User: How does this 63-residue minibinder sit on its target, a transcriptional regulator?

Starting design: MTLEEYIELAQRTLRFADLLYRSGAISRAEYERFRRILVRLYPEERPTVREEDRERRRREGGR

Target: METTREKLIRATFDEVFSHGYQGASLADILAKAGVHKGSMYHFFANKKEMALAAIEETILKKNLEKYSYVETYTSGLLEAFYTQLKDTSVRDFKRGCPIANVVQEMSNIDEEFNTLMKSIYGAFRANIKAIFDKAIEVGEMKPCDTTKLALFTTSTIEGAILAAKASGNAQDYSDVIEELIAHIEGKR

The two are predicted to dock like this:
Amino acid sequence: METTREKLIRATFDEVFSHGYQGASLADILAKAGVHKGSMYHFFANKKEMALAAIEETILKKNLEKYSYVETYTSGLLEAFYTQLKDTSVRDFKRGCPIANVVQEMSNIDEEFNTLMKSIYGAFRANIKAIFDKAIEVGEMKPCDTTKLALFTTSTIEGAILAAKASGNAQDYSDVIEELIAHIEGKR
Amino acid sequence: MTLEEYIELAQRTLRFADLLYRSGAISRAEYERFRRILVRLYPEERPTVREEDRERRRREGGR
């Protein structure tokens, strides 16, 4: 059963992802959540505190869950990662990437968003670095600068999502991912 | 998703956060914040078992 706080987090994240932080009205968020404004104030002082929490908790949970399989692999790890990258059925290219969207909208104009999005991008890079470190450990990949490779990989994924968002063509994402996979395969 | 699958995912995700910290990929401050968030977001059964073990150790260590 979803709690009131969970309803607020889910509705806030969805409105921010759809309309941006500045375009997500408090009234629309509350209506989507089915929550009265008075009840919101038990959890969050204002829209900004609610949005920061919604962005952090939703993205953190999703990304850590998404990459948690890394610890379970002794072989076939990179193939699992490639399968995950190629799966477009779970991506909403029209809305793009919630991380990149918030960075582009807010990171240069608000210090709290700037700080949060640095942490979120850092965690995303850390997740990807963990895959490459494990791949080296289990012999799927030769030793290399996994910090730099994770930076390249995360940047390429974000660029692929942006390219597909801009063109309206999911194939642009898939074509970029194909080149990314070829690059990683060159490290084996 | 079955309850068993959800519990396994939650446990694996918490262990992954621990791995990122132990490997130096995230700071102590980040790790503590991530743990608080994840514990709040997962069902009581998984975190409660872990917290009971920690609480017992703390009580015994505090004697």

Reply: It lays two helices against a helical face of the target. On binder helix 1, L9, R12, T13, R15 and F16 follow the target's stretch from L64 to T72, with F16 also reaching N127 and A130. Binder helix 2 covers target E56, E57, L60, K61, S119 and A123, and binder Y42 follows in a loop. All structures and binding outcomes here come from computation, not experiment.

User: Binder L9, in helix 1, rests against target E65. In which direction does L9H push binding?

Reply: Sharply downward, in the prediction. No reliable bound arrangement emerges, so I can only infer that the more polar histidine replaces leucine's nonpolar contact poorly.

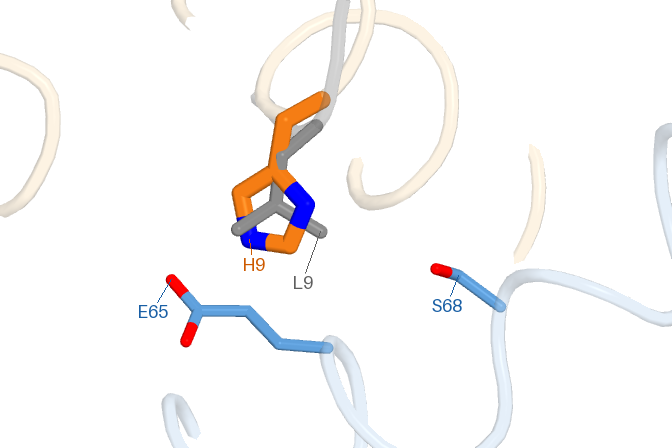
L9H near target E65 and S68, with the old side chain gray, the new one orange and target residues blue. The close-ups each come from a single predicted structure, whose polar contacts are dashed; the description keeps to bonds found in a majority of the models.

User: Binder F16, in helix 1, nestles among target L64, Y67, S68, V70, N127 and A130. Should F16I be considered a gain-of-binding variant?

Reply: No, it is predicted to lose much of its binding, and its placement becomes uncertain. Isoleucine probably cannot span the space between the target helices as the ring does.

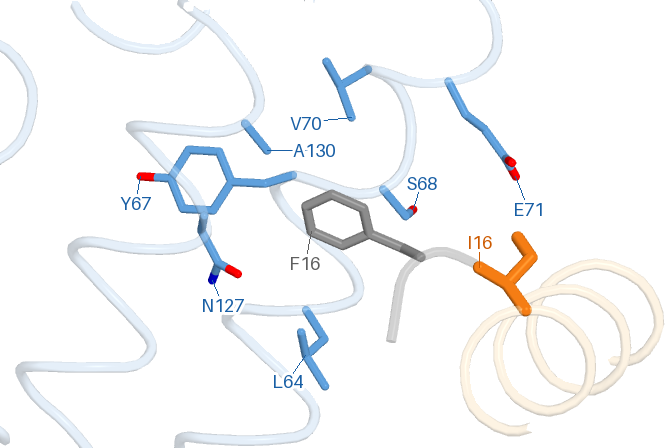
F16I, laid onto the earlier design's pose, with target L64, Y67, S68, V70, N127 and A130.

User: Binder F34, in helix 2, touches target L60 and A123. Does F34Y make the binder stick better?

Reply: No, predicted binding stays roughly where it was. Tyrosine keeps both contacts, suggesting that the ring does the work and the hydroxyl is merely tolerated. F34 stays.

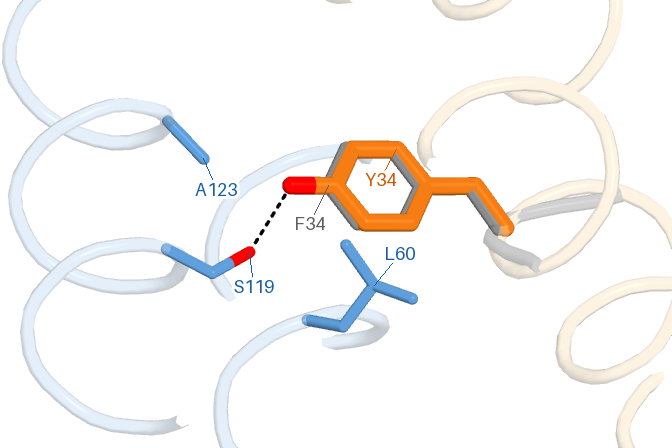
F34Y beside target L60, S119 and A123.

User: Binder T13, in helix 1, lies against target L64 and E65. Describe the binding consequence of T13N.

Reply: Decline, and a large predicted one. The binder has no dependable position. Asparagine lacks threonine's methyl group, and its polar amide may be a poor neighbor for target L64.

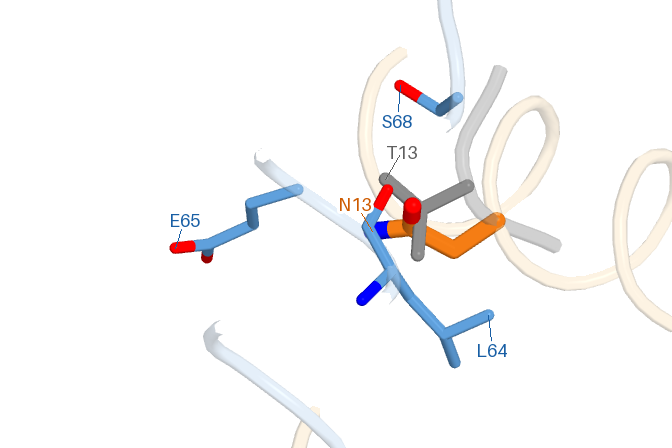
T13N beside target L64, E65 and S68.

User: Binder L20, in helix 1, contacts target A126. Which way does L20I move binding?

Reply: Nowhere much, as modelled. Isoleucine still meets target A126, which binder A25 now touches too. A similarly sized nonpolar side chain seems to serve equally well, and L20 is retained.

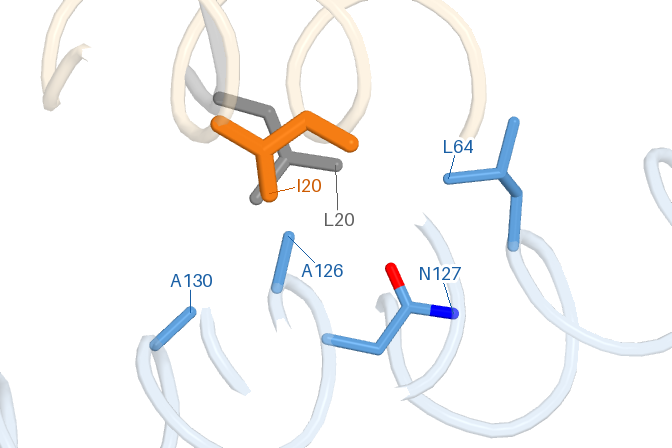
L20I with target L64, A126, N127 and A130.

User: Is L20F, at that same contact with target A126, a gain-of-binding variant?

Reply: No, it is expected to lose binding. The ring reaches target L64, A123 and N127 as well as A126. Binder A25 gains target A126 and binder L38 gains target L60, but binder T13 leaves target E65. The extra bulk may shift how the helices sit, so more contact need not mean a better fit.

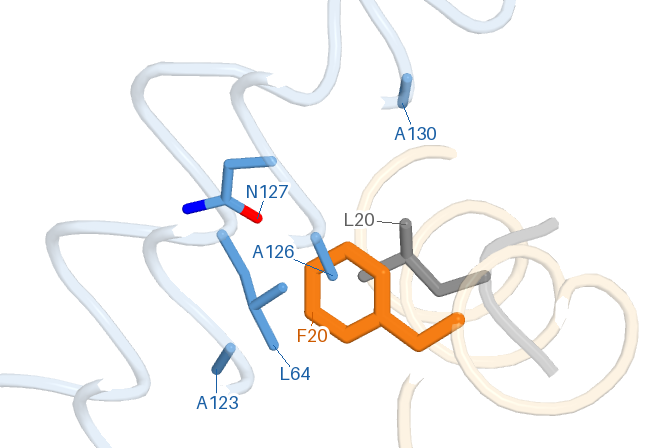
L20F with target L64, A123, A126, N127 and A130.

User: Binder R40, in helix 2, forms a salt bridge with target E57 but also presses against the like-charged target R5. Does R40V help the binder stick?

Reply: No, predicted binding is far worse, with no trustworthy bound structure. Valine removes the possible repulsion but cannot make the salt bridge, and its weak preference for helices may add to the cost.

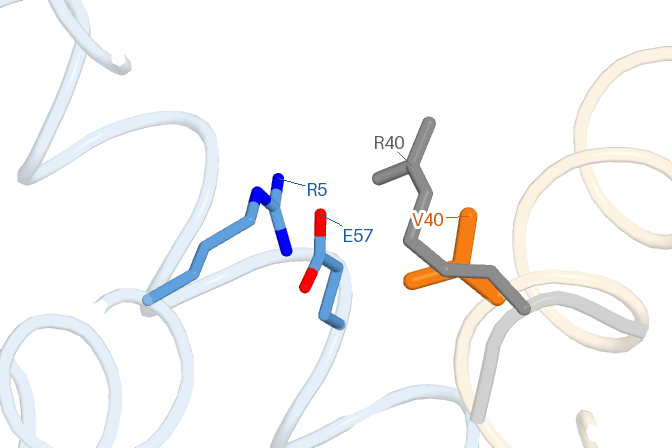
R40V near target R5 and E57.

User: Back to binder F16, lodged between the target helices bearing L64 and N127. What does F16P do to binding?

Reply: Decline, predicted to be severe. The binder again cannot be placed with confidence. Like isoleucine, proline gives up the broad ring, and it probably distorts helix 1 as well.

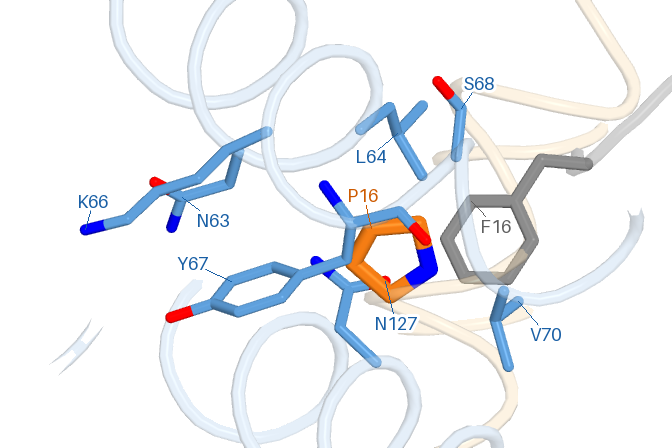
F16P, laid onto the earlier design's pose, with target residues including L64, Y67, S68, V70 and N127.

User: Binder L38, in helix 2, leans on target L64. In which direction does L38Y push binding?

Reply: Steeply downward, by prediction. Tyrosine finds no lasting contact with the target, while binder F34 trades target A123 for L64. The larger side chain probably does not fit and disturbs the neighboring packing.

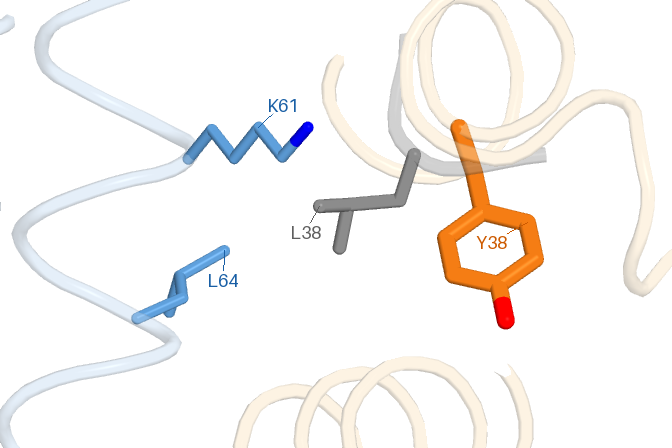
L38Y near target K61 and L64.

User: R40E reverses the binder's charge where arginine meets target R5 and E57. Does it count as a gain of binding?

Reply: No, it loses predicted binding. Glutamate makes no steady contact, even with target R5, although binder F16 picks up target E71. Both substitutions at this position sacrifice the salt bridge to target E57, the likely shared cause. The starting sequence remains the best design so far.

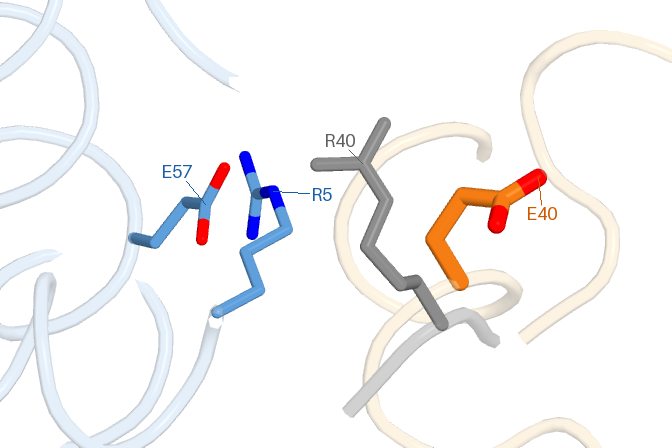
R40E near target R5 and E57.

User: Binder E30, in helix 2, hydrogen-bonds to target S119. Does E30D make the binder hold on better?

Reply: Yes, it improves predicted binding and becomes the best design so far. Aspartate keeps the hydrogen bond, binder A25 meets target A126, and binder R40 stops pressing on target R5. The shorter side chain may let the binder settle more comfortably while preserving the bond.

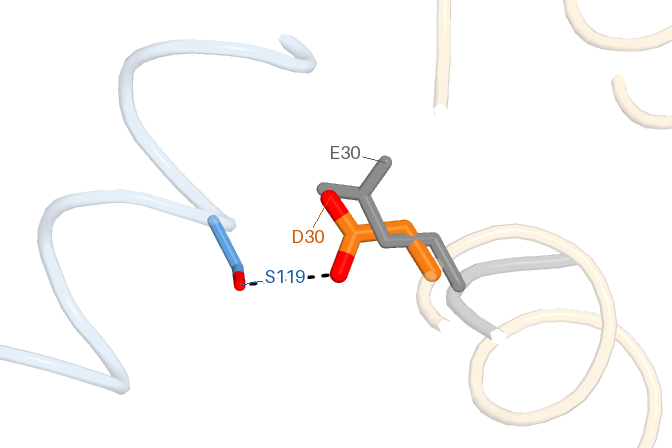
E30D beside target S119.

User: With E30D carried forward, binder L19 in helix 1 touches target E71. What is the consequence of L19M?

Reply: None, as far as predicted binding goes. Methionine touches target V70 instead, apparently exchanging one peripheral contact for another of similar worth. L19 stays.

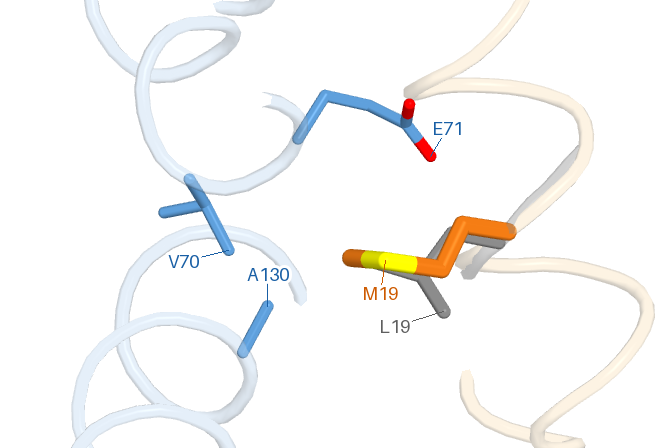
L19M with target V70, E71 and A130.

User: Binder Y42, in the loop, lies against target K61 and E65 and hydrogen-bonds to the latter. Where does Y42F send binding?

Reply: Far downward, in the prediction. The ring still touches target E65, but the hydrogen bond and the K61 contact disappear, and binder R40 presses on target R5 again. Only the hydroxyl is removed, so its bond probably anchors this end of the interface.

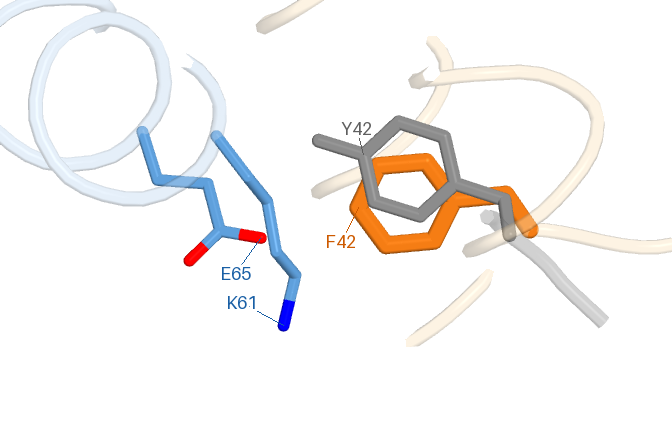
Y42F beside target K61 and E65.

User: Binder A17, in helix 1, has no consistent contact with the target. Should A17L be considered a gain-of-binding variant?

Reply: Yes, it is predicted to gain binding. Leucine reaches target L64, and binder F34 adds contact with target S119. The longer nonpolar side chain likely fills a gap that alanine leaves open. A17L/E30D is now the best design so far.

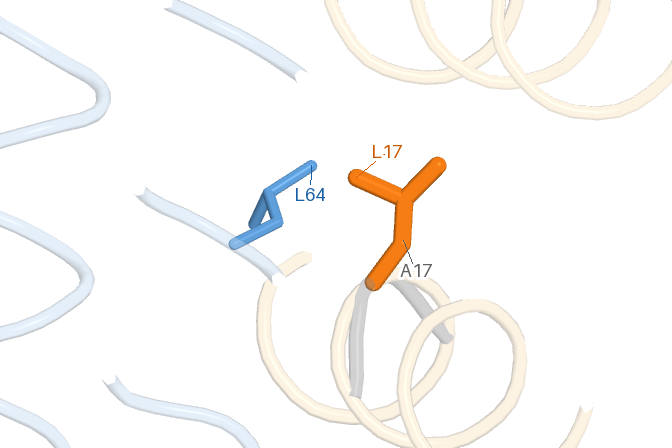
A17L beside target L64.

User: In that design, binder F34 meets target L60, S119 and A123. Does F34Y improve sticking in this setting?

Reply: No, computed binding is again about level. Tyrosine keeps target L60 and A123 and hydrogen-bonds to both the backbone and side chain of target S119. Those bonds may only repay the cost of taking the hydroxyl out of water. F34 is kept.

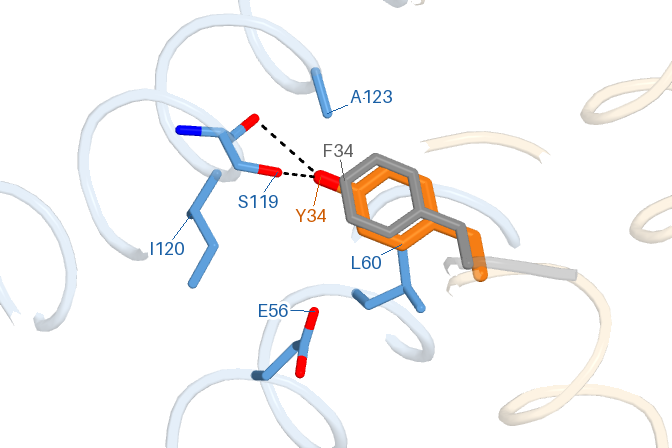
F34Y with target E56, L60, S119, I120 and A123.

User: Binder R33, in helix 2, lies along target E56 and forms a salt bridge with it. How would you sum up R33V?

Reply: Decline, according to the prediction. Valine only grazes target E56. Being short and uncharged, it probably replaces neither arginine's reach nor its attraction to the acid.

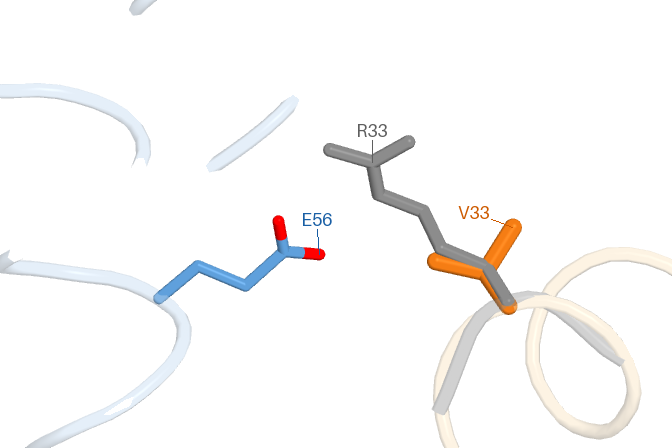
R33V near target E56.

User: Binder R15, in helix 1, makes a salt bridge with target E71. In which direction does R15Y push binding?

Reply: Neither way; predicted binding stays about level. Tyrosine rests against target E71, which binder L19 now touches and binder F16 leaves. The new packing may offset the lost charge pair. R15Y is not carried forward.

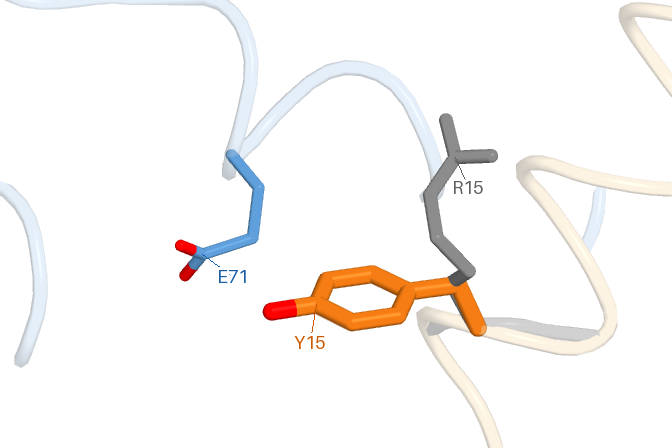
R15Y beside target E71.

User: Which design is best overall, and what does this target want from a binder?

Reply: The best is A17L/E30D, predicted to bind far better than the start, with a confidently modelled interface.

Final design: MTLEEYIELAQRTLRFLDLLYRSGAISRADYERFRRILVRLYPEERPTVREEDRERRRREGGR

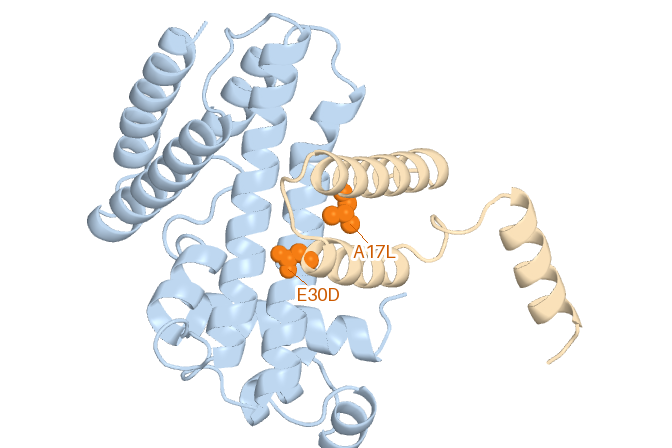
The whole final complex, with the target pale blue, the binder pale orange and the A17L/E30D side chains as orange spheres.

The predictions favor a closely fitted nonpolar center around target L60 and L64. On the binder, that means aromatic F16 between the target helices, compact T13, leucines at 17 and 38, and either phenylalanine or tyrosine at 34. Further out, they favor leucine at binder position 9 and leucine or isoleucine at 20.

Around that center, they favor specific polar partners: binder D30 for target S119, binder R33 and R40 for target E56 and E57, and the hydroxyl of binder Y42 for target E65. Binder positions 15 and 19 look more permissive, though each has only one alternative to judge by.

They disfavor removing the ring at binder position 16, putting bulky rings at 20 or 38, introducing histidine at 9 or asparagine at 13, and giving up the helix 2 salt bridges or the Y42 hydrogen bond. Added size is favored where it appears to fill empty space, as at binder position 17, but extra contacts alone do not ensure stronger predicted binding.